The target was a MarR family transcriptional regulator from a Caulobacteraceae bacterium.

Target sequence: MERGNKEREDIMTKQKAIALSILETLTESKTGGMPAGHMFAALMSFCGHMEFNSILSALERGGLVQVSNHYVTPTDKARALFVKEAAQ

Starting nanobody, numbered sequentially along the chain: EVQLVESGGGQVETGGSLRLSCQASGSGFSLYSMAWFRQRPGKEREFVATITGRLRYPTYGSSVKGRFTISRDNAKSTVYLQMNSLKPEDTAVYYCYAFRGASNSWGQGTQVTVSS

Backbone model:
């Protein structure tokens, strides 16, 4: 259905924007992390809690974050992406 | 924290253009991701465009891609939405939104009306 396809594209675009914002937040600090609940509180207008956790899981599967005890930290892979992007 | 004030809304004919501005006050603007949302009559608020603070990476909703351009001027603490080829379905209240870590802020909104 045309409506379903457009809705899926909009959902995927929004998820990418949220993922990039999460990575920018996490990579701006030398301590390198924050509680997942704090990030979700700032993103509640974009997405529900299940969608937020799905985005975090995708980032973790991609090697960009680590999640332990509801605390999210960026990996060296994530930091390298932002150094490379800033150089361009 | 930042406070956001939108401007540039108004009435324009189909096919016309408008540029929205959102000026931030407060500290740390360059670290915030900035976004535009809109609420069309009878609809839920929907994502329009976003631009990240550090990489200034723009992303667009499918209904506006190719017609709208988001940009930012960190020296002026301002984010812009250039809206071209406007259609009646773009009629909405447009909201500026800022996000950084656990912090977020919404603007009050500016009305855009596109007449046939």
């Amino acid at each position: 259905m045309e409506r379903g396809n457009k809705e899926r594209e909009d959902i995927m675009t929004k998820q990418k924007a949220i993922a990039l914002s999460i990575l920018e937040t996490l990579t701006e600090s030398k301590t390198g992390g924050m509680p997942a609940g704090h990030m979700f509180a700032a993103l509640m207008s974009f997405c529900g809690h299940m969608e937020f956790n799905s985005i975090l899981s995708a980032l973790e599967r991609g090697g960009l974050v680590q999640v332990s005890n509801h605390y999210v930290t960026p990996t060296d892979k994530a930091r390298a992406l932002f150094v490379k992007e800033a150089a361009q | 924290e930042v406070q956001l004030v939108e401007s540039g809304g108004g009435q324009v004919e189909t096919g016309g253009s408008l540029r929205l501005s959102c000026q931030a006050s407060g500290s740390g603007f360059s670290l915030y991701s900035m976004a535009w949302f809109r609420q069309r009559p009878g609809k839920e608020r929907e994502f329009v465009a976003t631009i990240t603070g550090r990489l200034r990476y723009p992303t667009y909703g499918s209904s506006v891609k190719g017609r709208f351009t988001i940009s930012r001027d960190n020296a002026k603490s301002t984010v812009y939405l250039q809206m071209n080829s406007l259609k009646p379905e773009d009629t909405a209240v447009y909201y500026c939104y800022a996000f950084r870590g656990a912090s977020n802020s919404w603007g009050q909104g500016t009305q855009v009306t596109v007449s046939s």

All structures and all shifts in binding described here were computed, not measured.

## Variant 1: position 53

The starting nanobody was the first template, the design to which changes were made and compared. It received aspartate in place of Gly53, a CDR2 residue whose backbone hydrogen-bonded to the target's Glu24. The variant was predicted to lose much of its affinity and was dropped. No reliable binding pose emerged, perhaps because the change crowded a close backbone approach and set one negative charge beside another.

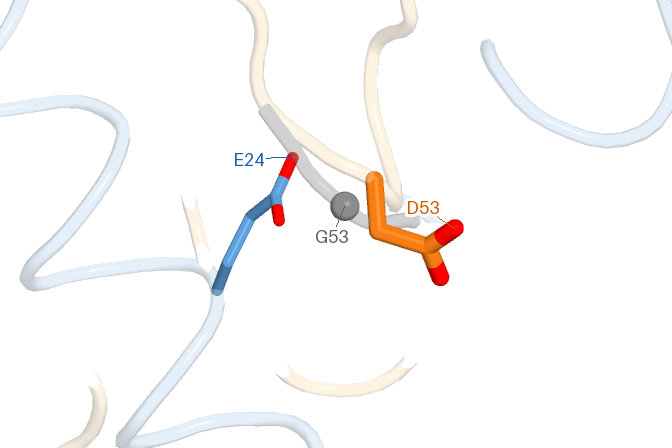
Aspartate (orange) in place of Gly53 (gray), laid onto the template's pose, with the target's Glu24 (blue). Each close-up shows one of several predicted models, with close polar atoms joined by dashes; a bond that most other predictions lack is treated as absent in the text.

## Variant 2: position 57

Aspartate went in place of Tyr57, a CDR2 residue that hydrogen-bonded to the target's Lys16 and lay against Lys16 and Leu20. The change appeared inconsequential for predicted binding, and the template kept tyrosine. Asp57 formed a salt bridge with Lys16 and still touched Leu20, while a few contacts appeared elsewhere. The charge pairing may have made up for the lost ring.

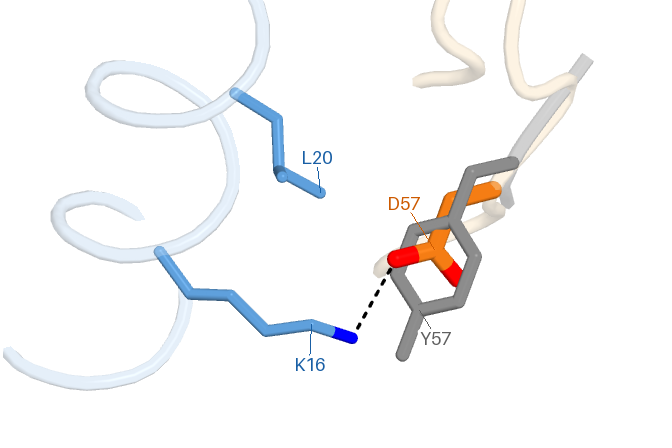
Aspartate in place of Tyr57, with the target's Lys16 and Leu20.

## Variant 3: position 53

This variant had glutamate in place of Gly53, the backbone partner of the target's Glu24. Introducing it gave far looser predicted binding, so glycine stayed. The complex could not be modelled with confidence. A longer acidic side chain probably met the same crowding or repulsion as aspartate.

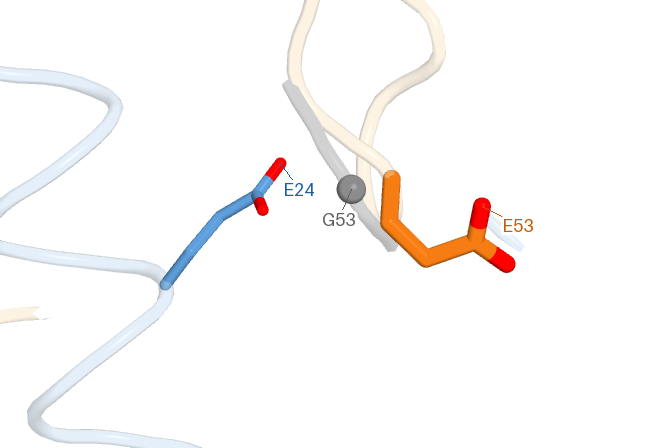
Glutamate in place of Gly53, laid onto the template's pose, with the target's Glu24.

## Variant 4: position 31

In CDR1, phenylalanine went in place of Leu31, which only grazed Glu28 in a target loop. Following the change, the complex showed about the same predicted binding, and the template stood. The ring rested against Glu28, but the binder's Thr52 lost its packing against the target's Glu24. Covering a charged loop residue with a nonpolar ring may have offered little.

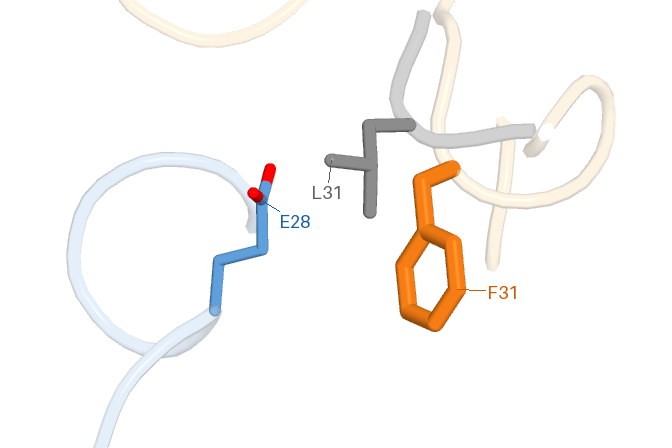
Phenylalanine in place of Leu31, with the target's Glu28.

## Variant 5: position 104

In CDR3, phenylalanine went in place of Asn104, which made only slight contact with the target's Ala41 and Ala42. In models of the complex, the variant bound more favorably than the template and replaced it. Phe104 settled against both alanines, and the binder's Arg100 gained packing against the target's Glu28. Alanines on a helix present a low, nonpolar surface, which a hydrophobic side chain probably covered better than a polar amide.

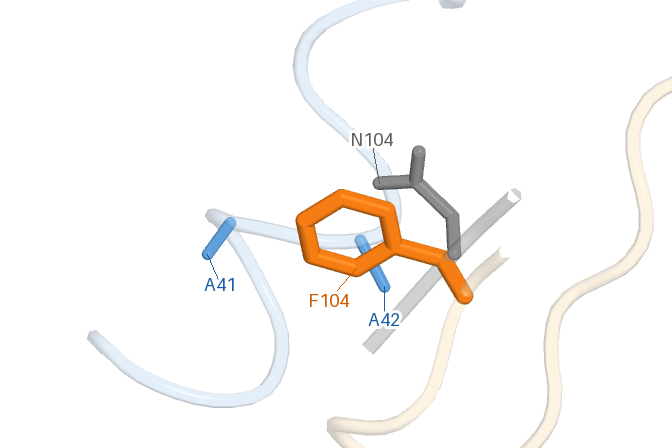
Phenylalanine in place of Asn104, with the target's Ala41 and Ala42.

## Variant 6: position 99

Tyrosine went in place of Phe99, a CDR3 residue nestled against the target's Ser21, Leu43 and Phe46. Relative to the template, this made the nanobody a better predicted binder, and the change was carried forward. Tyr99 kept the same partners, and the binder's framework residue Lys65 gained a salt bridge with the target's Glu9. The added hydroxyl showed no hydrogen bond to the target, so the local contacts did not explain the gain.

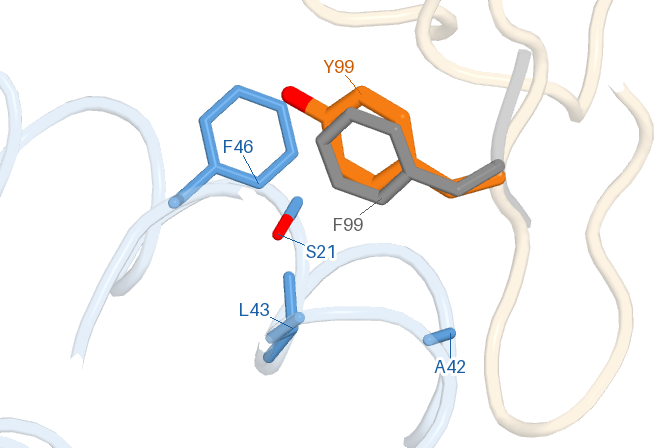
Tyrosine in place of Phe99, with the target's Ser21, Ala42, Leu43 and Phe46.

## Variant 7: position 58

Threonine went in place of Pro58, a CDR2 residue with no lasting contact with the target. The variant was predicted to gain affinity and became the template. Thr58 also stayed clear of the target, but the binder's Thr52 now packed against the target's Ala17, and its Thr59 hydrogen-bonded to the target's Thr13. The binder's Lys65 switched its salt bridge from Glu9 to Asp10. Removing proline's backbone constraint may have let neighboring residues sit better along the target helix.

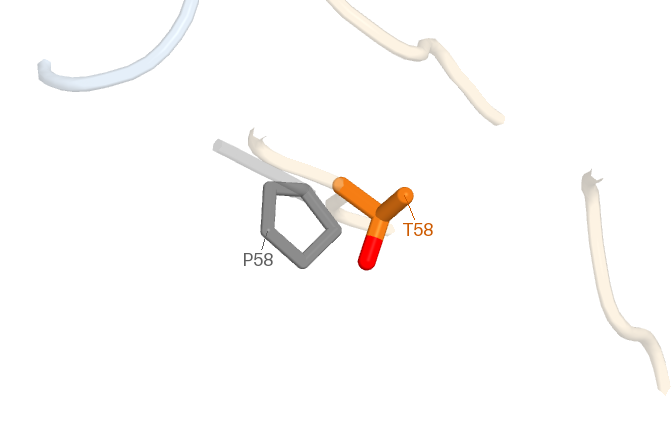
Threonine in place of Pro58, with no target residue near enough to draw.

## Variant 8: position 57

Tryptophan went in place of Tyr57, which by now lay across the target's Lys16, Ala17 and Leu20. The change appeared detrimental to predicted binding and was set aside. Trp57 touched the same residues, so the contacts gave no clear reason. The larger ring system may have fitted the helix surface less well.

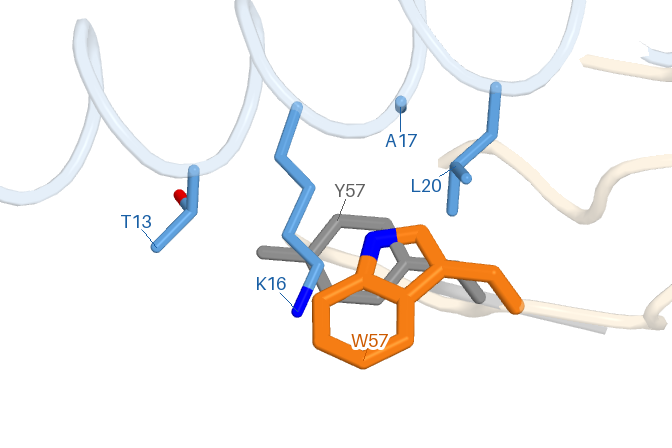
Tryptophan in place of Tyr57, with the target's Thr13, Lys16, Ala17 and Leu20.

## Variant 9: position 52

Asparagine went in place of Thr52, a CDR2 residue that touched the target's Ala17 and hydrogen-bonded to its Glu24. Introducing it gave much looser predicted binding, and threonine was retained. No dependable pose was found. Asparagine can donate hydrogen bonds, but it probably could not match threonine's compact pairing of a hydroxyl and a methyl group.

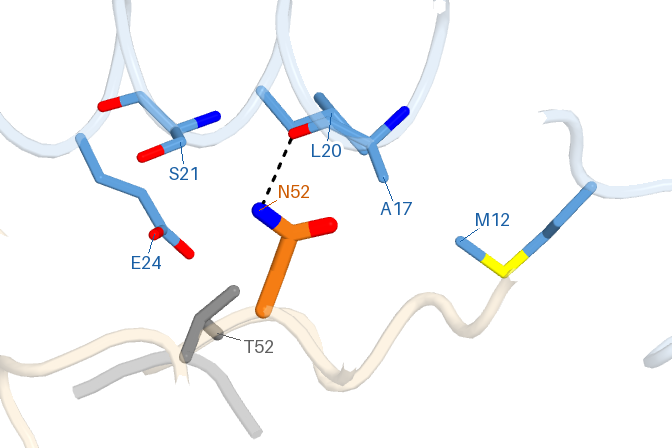
Asparagine in place of Thr52, with the target's Met12, Ala17, Leu20, Ser21 and Glu24.

## Variant 10: position 33

In CDR1, lysine went in place of Ser33, which in this template just brushed the target's Ser21 and Glu24. Following the change, the complex showed severely impaired predicted binding, and the variant was discarded. Its placement on the target was uncertain. Although lysine could in principle pair with Glu24, the site probably had too little room for a long side chain.

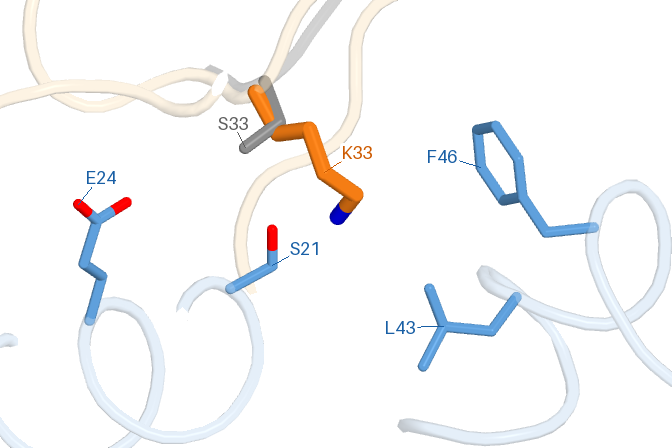
Lysine in place of Ser33, with the target's Ser21, Glu24, Leu43 and Phe46.

## Variant 11: position 52

Alanine went in place of Thr52, the binder residue spanning the target's Ala17 and Glu24. In the models, the variant bound far less favorably than the template and was not kept. It had no convincing pose. Alanine was unlikely to cause crowding, which suggested that threonine's hydrogen bond or branched shape was needed.

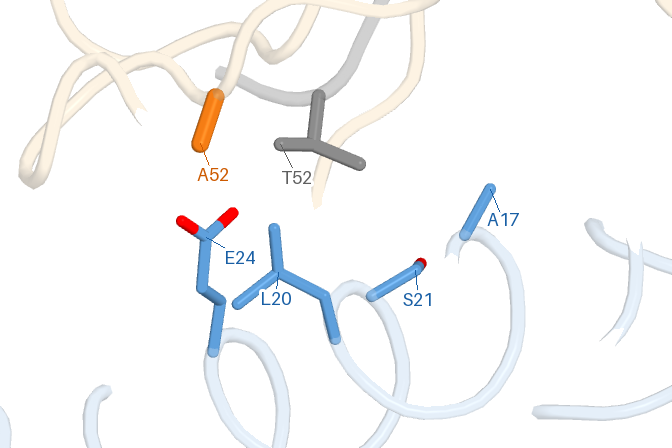
Alanine in place of Thr52, with the target's Ala17, Leu20, Ser21 and Glu24.

## Variant 12: position 104

Asparagine, the starting residue, went in place of Phe104, which covered the target's Ala41 and Ala42. Relative to the template, this made the nanobody a poorer predicted binder, so phenylalanine stayed. Asn104 packed only against Ala42. The reversal suggested that nonpolar cover still helped after the changes at positions 58 and 99.

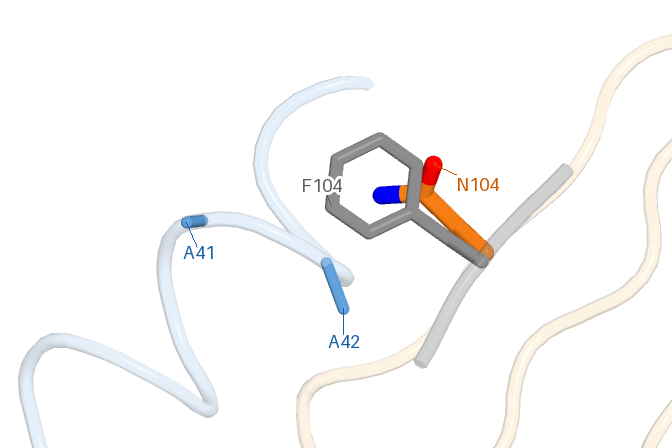
Asparagine in place of Phe104, with the target's Ala41 and Ala42.

## Variant 13: position 104

Tryptophan went in place of Phe104, over the target's Ala41 and Ala42. The variant was predicted to keep roughly the same affinity, and the template was left alone. Trp104 lay against both alanines. The site seemed open enough for a larger ring, with nothing further for that ring to gain.

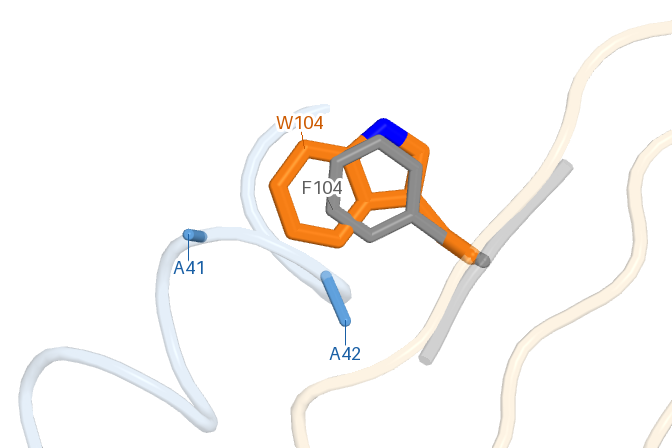
Tryptophan in place of Phe104, with the target's Ala41 and Ala42.

## Variant 14: position 33

Threonine went in place of Ser33, which lightly touched the target's Ser21 and Glu24. The change appeared harmful to predicted binding and was not adopted. Thr33 packed against Ser21 and hydrogen-bonded to it. However, the binder's Tyr99 traded the target's Phe46 for Ala42, and its Phe104 lost the target's Ala41. Even an extra methyl group may have been enough to disturb the nearby CDR3 packing.

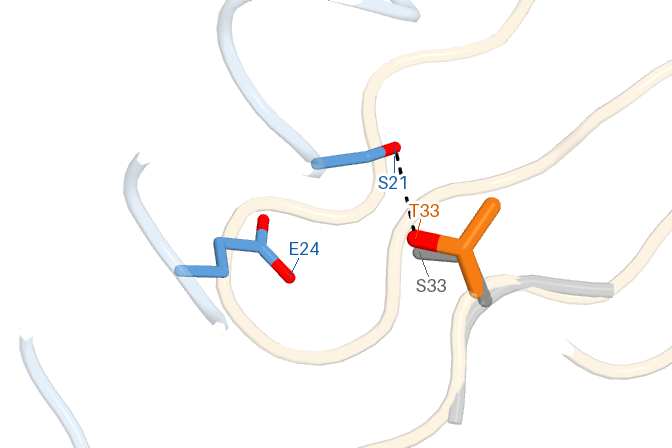
Threonine in place of Ser33, with the target's Ser21 and Glu24.

## Variant 15: position 55

In CDR2, phenylalanine went in place of Leu55, which rested on the target's Leu20 and Phe82 and hydrogen-bonded through its backbone to Glu24. Introducing it gave looser predicted binding, so leucine remained. Phe55 kept those contacts and also pressed against Glu24, leaving the loss without an obvious cause. A flat, rigid ring may have suited this spot less well than leucine's branched chain.

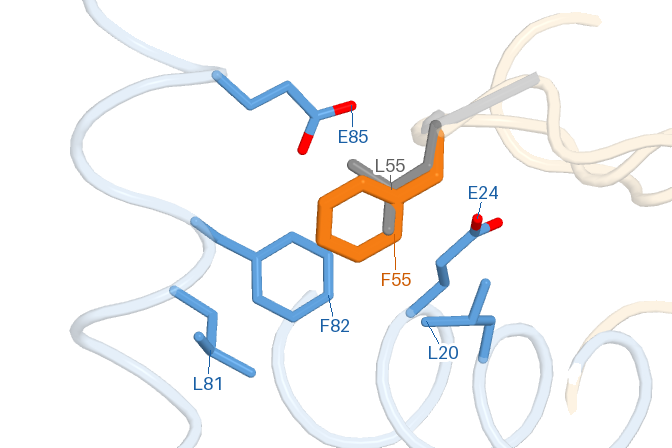
Phenylalanine in place of Leu55, with the target's Leu20, Glu24, Leu81, Phe82 and Glu85.

## Variant 16: position 52

Proline went in place of Thr52, which contacted the target's Ala17 and Glu24. Following the change, the complex showed greatly impaired predicted binding, and the template was unchanged. The models yielded no trustworthy pose. Like asparagine and alanine, proline lacked the hydroxyl that probably held Glu24, and it may also have distorted CDR2.

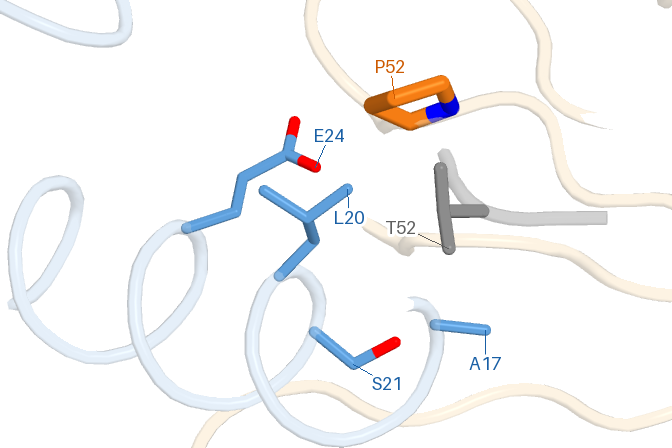
Proline in place of Thr52, with the target's Ala17, Leu20, Ser21 and Glu24.

## Variant 17: position 101

In CDR3, alanine went in place of Gly101, whose backbone hydrogen-bonded to the target's Thr25. In the models, the variant bound much less favorably than the template and was dropped. Ala101 kept the hydrogen bond and added packing against the target's Thr25, Met34 and Met39. Those contacts may have reflected crowding, or the loop may have needed a backbone shape that glycine adopts most easily.

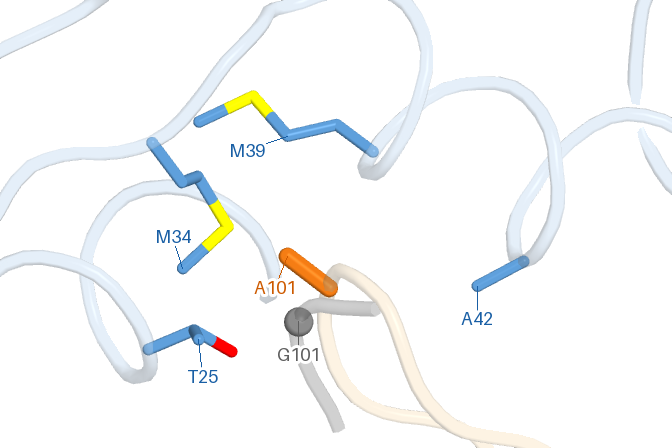
Alanine in place of Gly101, with the target's Thr25, Met34, Met39 and Ala42.

## Variant 18: position 57

Histidine went in place of Tyr57, which stretched over the target's Lys16, Ala17 and Leu20. Relative to the template, this made the nanobody a far poorer predicted binder, and tyrosine stayed. His57 kept those partners, and the binder's Ser62 gained a hydrogen bond to the target's Asp10. However, the binder's Thr52, Leu55 and Thr59 lost their links to the target's Ala17, Leu20 and Thr13, respectively. Histidine may have unsettled CDR2, offering neither tyrosine's fit nor aspartate's attraction to Lys16.

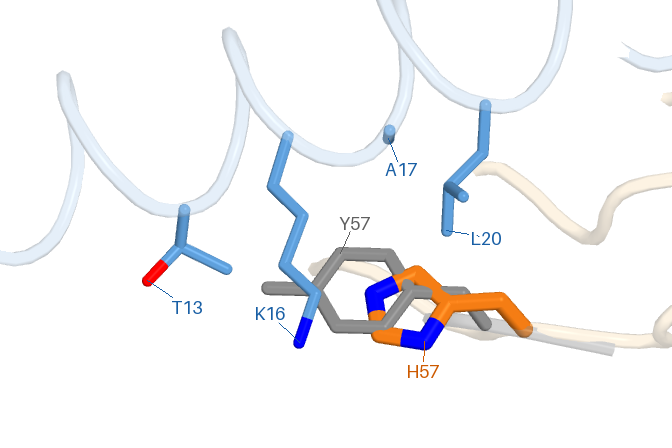
Histidine in place of Tyr57, with the target's Thr13, Lys16, Ala17 and Leu20.

## Variant 19: position 104

Methionine went in place of Phe104, beside the target's Ala41 and Ala42. The variant was predicted to hold about the same affinity, and phenylalanine was retained. Met104 packed only against Ala42, as asparagine had. Hydrophobic character therefore seemed to matter more here than an aromatic ring or contact with Ala41.

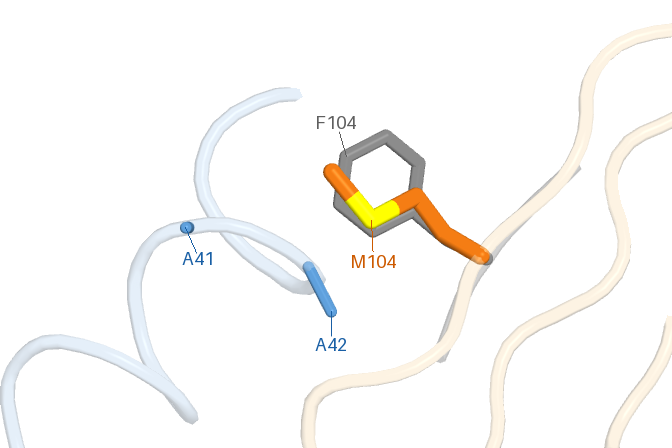
Methionine in place of Phe104, with the target's Ala41 and Ala42.

## What the predictions favored

The best design was variant 7, with threonine in place of Pro58, tyrosine in place of Phe99 and phenylalanine in place of Asn104. It was predicted to bind far better than the starting nanobody, with a confidently modelled interface.

Final sequence: EVQLVESGGGQVETGGSLRLSCQASGSGFSLYSMAWFRQRPGKEREFVATITGRLRYTTYGSSVKGRFTISRDNAKSTVYLQMNSLKPEDTAVYYCYAYRGASFSWGQGTQVTVSS

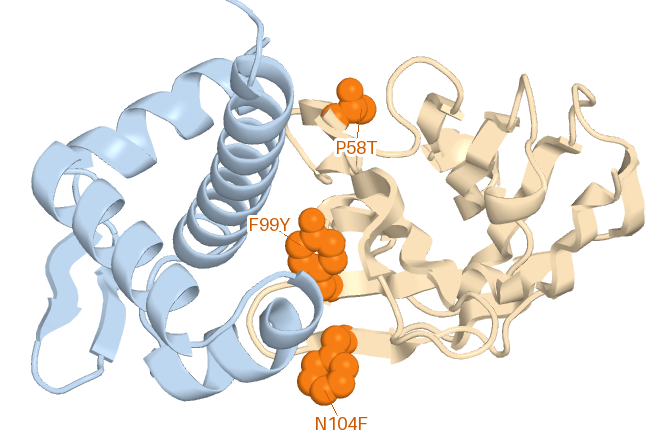
The final complex, with the target in pale blue, the binder in pale orange and the side chains that differ from the start as orange spheres.

The target's Glu24 anchored CDR2, hydrogen-bonding to Thr52 and the backbone of binder residues 53 to 55. Here the predictions favored threonine at 52, glycine over acidic residues at 53, and leucine over phenylalanine at 55. Tyrosine at 57 outperformed other rings, although aspartate matched it on the starting template. Threonine was preferred to proline at 58, apparently through its effect on neighbors.

The target's nonpolar patch from Ala41 to Phe46 was met by the binder's Phe37, Phe47, Tyr97, Tyr99 and Phe104. The predictions favored tyrosine over phenylalanine at 99 and a sizeable hydrophobic residue at 104, where phenylalanine, tryptophan and methionine did about equally well. The binder's Arg54, Lys65 and Arg100 paired with the target's Glu85, Asp10 and Glu28, respectively, though none was varied.

The changes to avoid were added bulk at the binder's Ser33, Gly53 and Gly101, and replacement of its Thr52. Extra contacts alone did not reliably improve predicted binding.